Student: The target is a DUF3145 domain-containing protein: MSTSELTSGVVYIHSAPGAVCPHVERAVADVLGTRCALRWTAQPAAPGQLRAEYVWSSAPGTGARLAAALLAWPILRFEITEDPSAGVDGERFSHVPDLGLWRGRTGANGDIVVGEDQLRTLVAECRDAESFRHRATELLGSSWDEALEPFRSSGEGPPVERLHSVG

The starting nanobody, numbered sequentially along the chain, is: QVQLQESGGGLVQAGGSLRLSCAASGTTSSINDNGWYRQAPGKERELVAGILDDGTTFYADSVKSRFTISRDNAKNTVYLQMNSLKPEDTAVYYCAASGTDPDYEEYWGQGTQVTVSS

The predicted pose of the binder on its target:
């Protein structure tokens, strides 16, 4: 008999074509088991595309399920956070169309943490400083952060309400 | 104001091909993105394919590699080439268009029937 064990997080949709927005809403709602309507606003960093943020609370592991559902639309730029919970590390997911999906574990303060197995693998497999530096940078998600920063910092465009009428 | 008119639907045997066209008229300079949707009886309308202002395309998993969206800007026409058609592709197909500014609008055509017989 389980007690309620919940974590929380945020879905950040940094860019989505208007045509995909209802599918994003359905994917998020299906994973969370609830209806959700996201507040879409124009994304200045990608004219013609929209952004939204949605705070969620659900079981541990929900961040991974959200990321998997949103990957049905590789055109999306998105991030998902899941707070740490009892016995479960926090996670962060970042997706950029040209780079794919990055996944990292997070500590209580939100910093990316590297597992010892991941680091041992880099030490064992990399034959020079350049390859080590490259793989360490990928492990930390630096390329995703660089690609996403313009979308994070651009501010919000005006709200778009017509999306709720598309099936 | 933008008006969209689909054409090219019809009856085709499984494995066959059709090309749908969507001609846009009116203030077409306000259009940024185009898309094709379909709705089978008793089902929700679903996105099939889209094309962004910069020409980037995207597809639903169910039609990827079989359908191709394209746009001829000189003719203000968007196409959906449908190959290797299956009975489950049977639906009314709608074209849609959307813009980018604060007065962002979404326009729809009347739809064209595609029926794929086994």
């Amino acid at each position: 008999m389980s007690t309620s064990e919940l974590t929380s997080g945020v879905v950040y949709i940094h860019s989505a074509p208007g045509a995909v927005c209802p599918h994003v809403e359905r994917a998020v709602a299906d994973v969370l088991g609830t209806r959700c309507a996201l507040r879409w606003t124009a994304q200045p960093a990608a004219p013609g595309q929209l952004r939204a943020e949605y705070v969620w609370s659900s079981a541990p592991g929900t961040g991974a399920r959200l990321a998997a559902a949103l990957l049905a639309w590789p055109i999306l730029r998105f991030e998902i956070t899941e707070d740490p919970s009892a016995g479960v590390d926090g996670e962060r997911f970042s997706h950029v169309p040209d780079l794919g999906l990055w996944r990292g574990r997070t500590g209580a303060n939100g910093d990316i943490v590297v597992g010892e197995d991941q680091l041992r693998t880099l030490v064992a497999e990399c034959r020079d400083a350049e390859s080590f530096r490259h793989r360490a940078t990928e492990l930390l998600g630096s390329s995703w952060d660089e690609a996403l920063e313009p979308f994070r910092s651009s501010g919000e465009g005006p709200p778009v309400e017509r999306l709720h009428s598309v099936g | 104001q933008v008006q969209l008119q689909e054409s090219g639907g019809g009856l085709v045997q499984a494995g066959g091909s059709l090309r749908l066209s969507c001609a846009a008229s009116g203030t077409t300079s306000s259009i940024n993105d185009n898309g094709w949707y379909r709705q089978a009886p008793g089902k929700e309308r679903e996105l099939v394919a889209g094309i962004l202002d910069d020409g980037t395309t995207f597809y639903a998993d169910s039609v990827k590699s079989r359908f191709t969206i394209s746009r001829d800007n000189a003719k203000n026409t968007v196409y959906l080439q449908m190959n290797s058609l299956k009975p489950e592709d049977t639906a009314v197909y709608y074209c849609a268009a959307s813009g980018t500014d604060p007065d962002y609008e979404e326009y729809w055509g009347q739809g064209t029937q595609v029926t794929v017989s086994s």

Tutor: All structures and binding effects here are predictions, and they may be mistaken.

Student: What happens when the nanobody gets both D33T in CDR1 and S98D in CDR3?

Tutor: D33 only grazes the target's G48, and S98 has no consistent contact. Predicted affinity decreases sharply. The candidate cannot be placed reliably on the target, and neither mutation can be blamed separately.

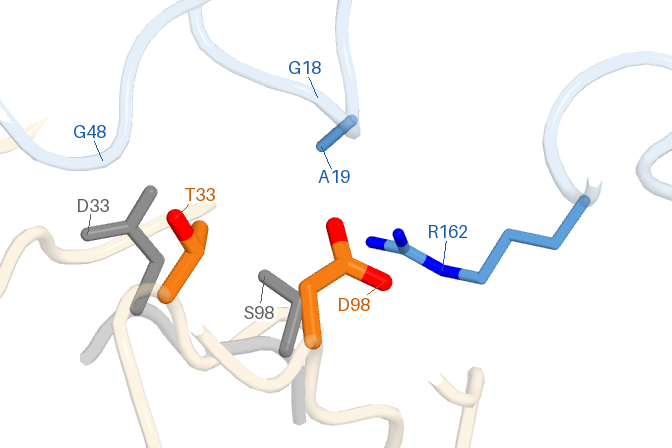
D33T and S98D laid onto the earlier pose near target G18, A19, G48 and R162, with old side chains gray, new ones orange and target residues blue. Each close-up shows one of several predicted models, with close polar atoms joined by dashes; the discussion ignores those that don't recur across predictions.

Student: What about E106S, in CDR3 of the starting design?

Tutor: E106 makes no lasting contact with the target here. The candidate is predicted to bind far worse, and no dependable pose emerges. The contacts do not explain why.

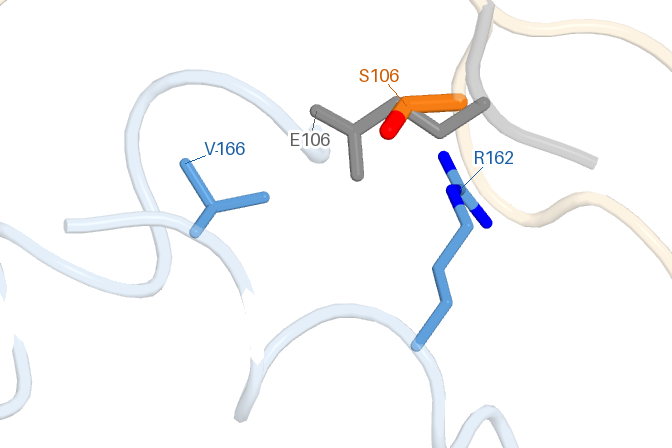
E106S laid onto the earlier pose, with target R162 and V166.

Student: And N32L in CDR1?

Tutor: N32 also lacks a stable partner on the target. With leucine, the nanobody is expected to be a much weaker binder, and its placement becomes uncertain. Swapping a polar amide for a hydrophobic branch might disturb the loop, but that is a guess.

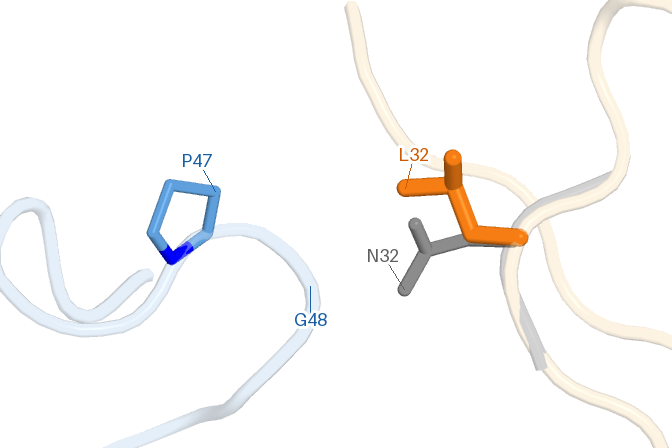
N32L laid onto the earlier pose, beside target P47 and G48.

Student: How does E106T fare?

Tutor: It removes the same glutamate, which has no regular target contact, and it underperforms badly in silico. Again there is no trustworthy pose. Perhaps the starting arrangement is so marginal that even changes outside the contact area upset it.

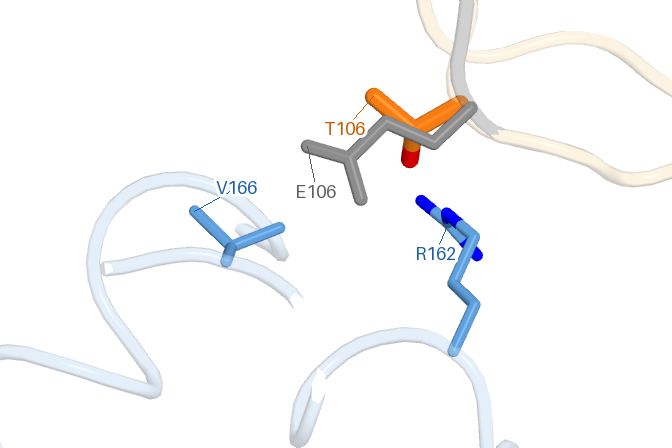
E106T laid onto the earlier pose, with target R162 and V166.

Student: What does S98R do?

Tutor: The small serine forms no persistent contact. With arginine, predicted affinity increases, and this candidate becomes the incumbent. The pose shifts, R98 rests against the target's G18, and the nanobody's Y104 gains contact with target L50. Glycine has no side chain to obstruct an approach, so the long arginine probably reaches surface that serine cannot, though the shift may contribute too.

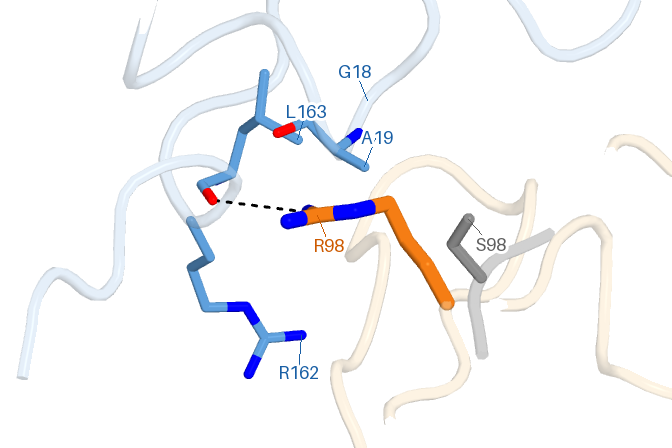
S98R with target G18, A19, R162 and L163.

Student: Suppose that incumbent takes R98K and D103E, both in CDR3.

Tutor: R98 lies against target G18, while D103 has no settled contact. The pair ranks lower, so the incumbent stays. K98 still meets G18 and E103 finds no steady partner, but the nanobody's Y104 loses a contact with target V160. Both charges are preserved, which suggests that side-chain shape matters in this loop. We cannot tell which mutation is responsible.

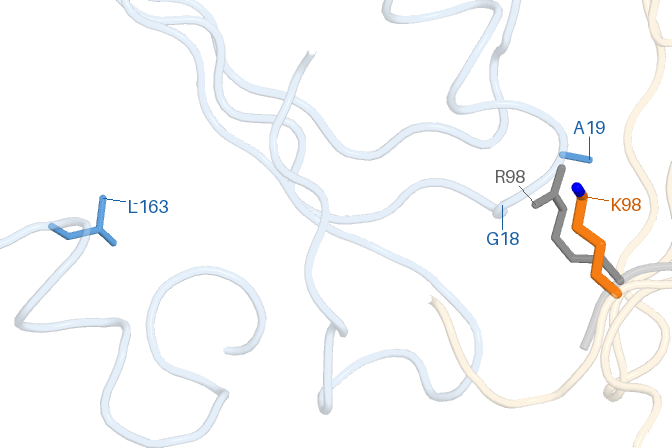
R98K with target G18, A19 and L163.

Student: What about D33E?

Tutor: In the incumbent, D33 just brushes target P17 and G18. The candidate is predicted to bind better and takes over as incumbent. E33 hydrogen-bonds to the backbone of target G18 and A19, and the nanobody's N32 now sits against target G48. Those backbone groups lie at the start of a helix, where exposed NH groups commonly welcome a carboxylate. The extra methylene of glutamate likely supplies the reach that aspartate lacks.

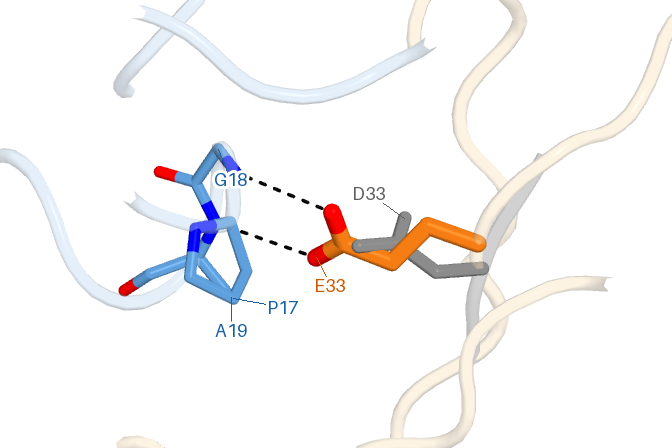
D33E with target P17, G18 and A19.

Student: Does D53N in CDR2 make a difference?

Tutor: D53 has no sustained contact with the target, and predicted affinity is essentially unchanged. N53 has none either, so the charge seems to matter little here. The incumbent keeps its aspartate.

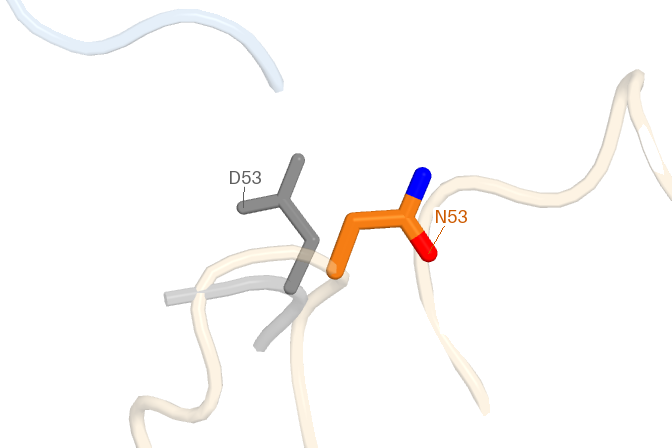
D53N, with no target residue close enough to be drawn.

Student: And E106I?

Tutor: In the current pose, E106 touches target L163 and S165 and hydrogen-bonds to the S165 backbone. The candidate ranks about level with the incumbent and is not kept. Isoleucine gives up those contacts, while the nanobody's R98 gains a hydrogen bond to the target's G18 backbone. That may compensate, or the glutamate's contacts may be worth little. Serine and threonine went into the starting design, so the contrast could reflect a sturdier interface now rather than a preference for isoleucine.

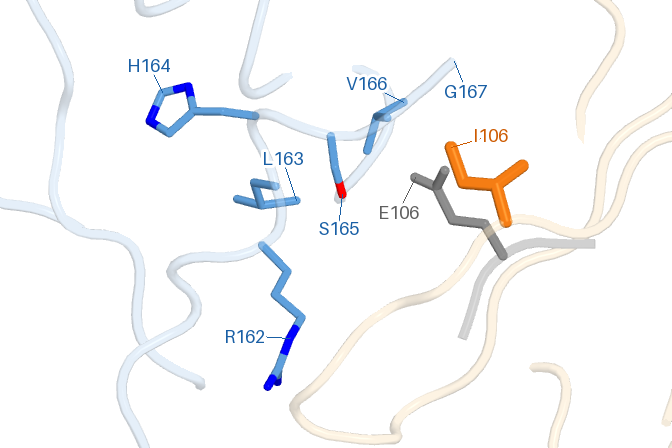
E106I beside the target stretch from R162 to G167.

Student: What comes of combining L52V and T56S in CDR2?

Tutor: L52 contacts target P17 and Q49, and T56 leans on target I75. Together the mutations outperform the incumbent in silico, and both are carried forward. V52 keeps P17 and trades Q49 for I75, which S56 now only skims. The nanobody's E33 also gains contact with P17. Valine may fit more snugly against the hydrophobic P17 and I75, with serine making room, but neither mutation is isolated.

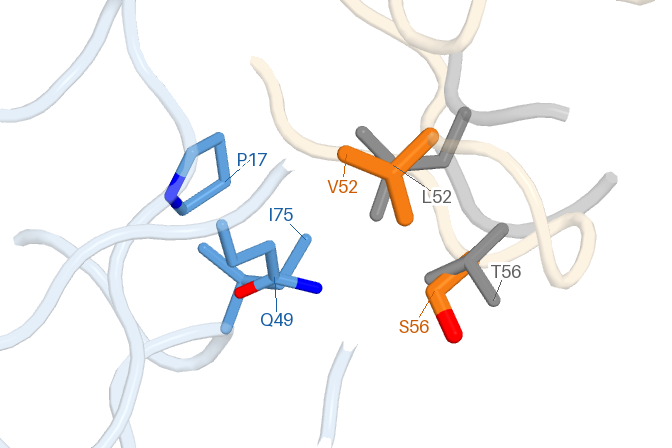
L52V and T56S with target P17, Q49 and I75.

Student: How about F58T in CDR2 with P102R in CDR3?

Tutor: F58 covers target P17, A19, V20 and I75, whereas P102 lightly touches target P159 and V160. This candidate is expected to be a far weaker binder, and it has no credible pose. Stripping an aromatic ring from a hydrophobic patch is a plausible cause, but replacing a rigid proline with a charged residue could also hurt.

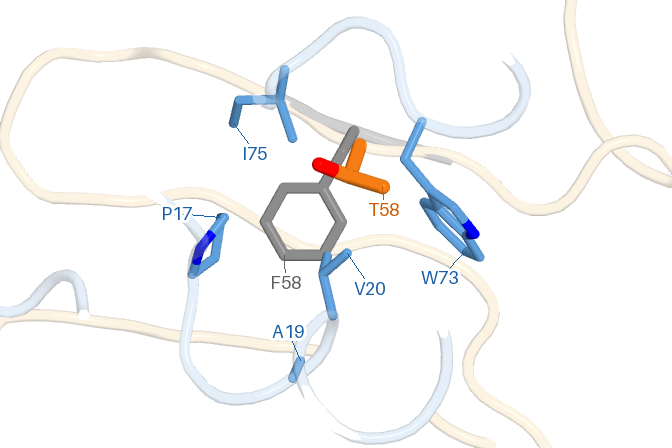
F58T laid onto the earlier pose, with target P17, A19, V20, W73 and I75.

Student: And F58V alone?

Tutor: The same ring leaves the same patch, and predicted affinity decreases steeply. V58 reaches only target V20. Although the nanobody's S56 settles against target I75, its V52 loses I75 and its framework residue L47 loses target W73. Hydrophobic character alone appears insufficient: the broad ring probably both spans the patch and keeps its neighbors seated. The incumbent retains F58.

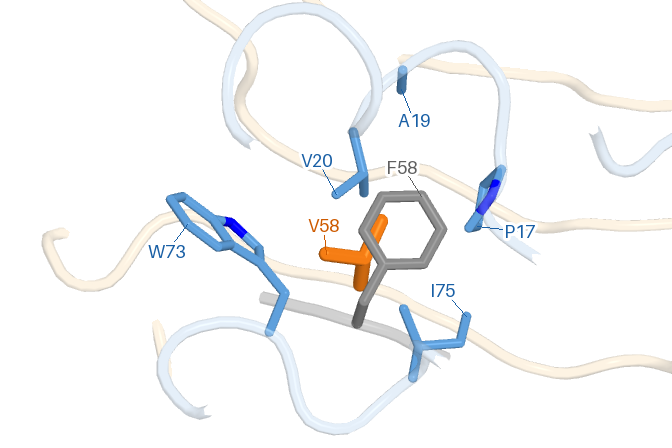
F58V with target P17, A19, V20, W73 and I75.

Student: What does Y104L do in CDR3?

Tutor: Y104 lies against target L50 and V160. The candidate is predicted to bind about as well as the incumbent, which stays. Leucine holds on to V160 but not L50, suggesting that a sizeable nonpolar side chain suffices here, without the ring or hydroxyl.

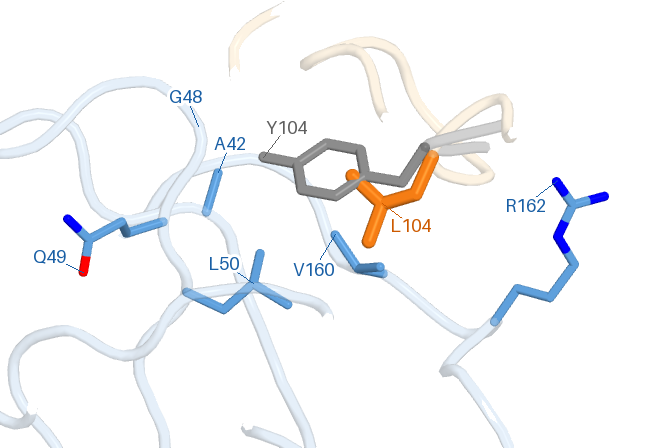
Y104L with target A42, G48, Q49, L50, V160 and R162.

Student: What if D53N goes into the present incumbent?

Tutor: D53 now makes glancing contact with target P47. The ranking hardly moves, and the mutation is left out. N53 touches P47 just as lightly, and the nanobody's S56 sits more closely against target I75. Position 53 seems too peripheral for acid versus amide to matter.

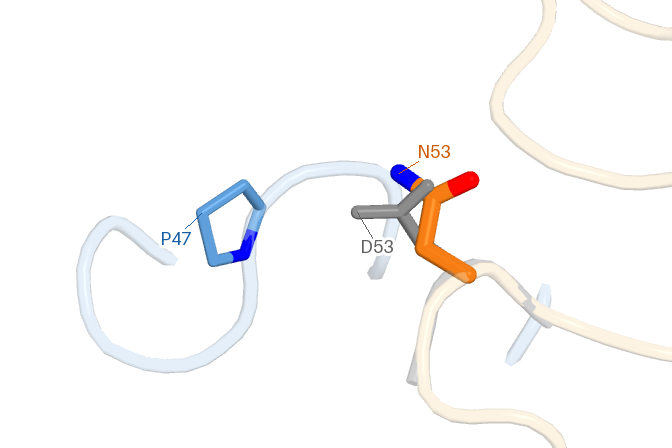
D53N beside target P47.

Student: And S56A?

Tutor: S56 has only a faint contact with target I75. Predicted affinity holds about steady, so the incumbent stands. Alanine meets I75 equally faintly, which implies that the serine hydroxyl contributes little.

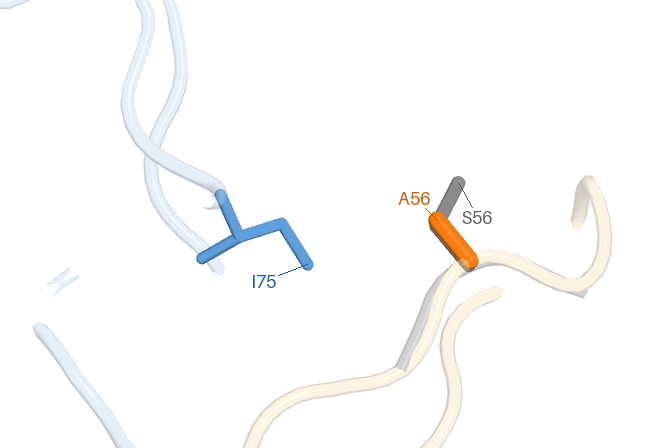
S56A beside target I75.

Student: What about V52I?

Tutor: V52 nestles against target P17 and I75. The candidate performs much like the incumbent in silico and does not replace it. Isoleucine keeps both contacts. Elsewhere, the nanobody's N32 gains a hydrogen bond to the target's P47 backbone, and its Y104 reaches target A42. The site apparently accepts either beta-branched side chain, and added contacts need not improve a prediction.

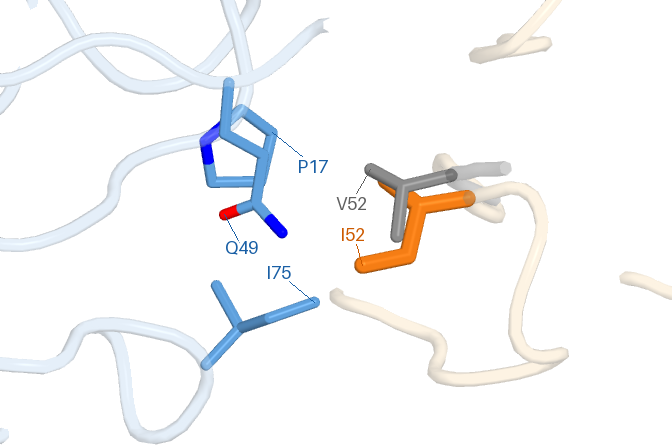
V52I with target P17, Q49 and I75.

Student: Which design comes out best overall?

Tutor: The one carrying D33E, L52V, T56S and S98R. It is predicted to bind far better than the starting nanobody, and its interface is modelled with confidence.

Its sequence is: QVQLQESGGGLVQAGGSLRLSCAASGTTSSINENGWYRQAPGKERELVAGIVDDGSTFYADSVKSRFTISRDNAKNTVYLQMNSLKPEDTAVYYCAARGTDPDYEEYWGQGTQVTVSS

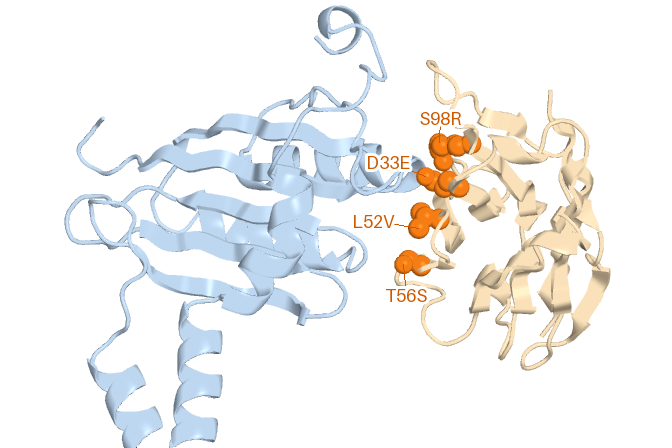
The final complex, with the target pale blue, the binder pale orange and side chains that differ from the start as orange spheres.

Student: So what does this target want from a binder?

Tutor: The predictions favor a binder that surrounds the target's P17 to V20 segment and the nearby W73 and I75. On the nonpolar side, that means a broad aromatic ring at nanobody position 58, flanked by valine or isoleucine at 52, with framework L47 against target A19 and W73. At 33 they favor glutamate, long enough to hydrogen-bond to the backbone of target G18 and A19. At 98 they favor arginine, lying against those same residues.

Farther out, nanobody N32 meets target G48, and position 104 takes tyrosine or leucine against target V160. There is latitude for aspartate or asparagine at 53 and serine or alanine at 56.

The predictions argue most clearly against shrinking F58. They also disfavor the pairs D33T with S98D and R98K with D103E, and, at least in the starting design, leucine at 32 and serine or threonine at 106.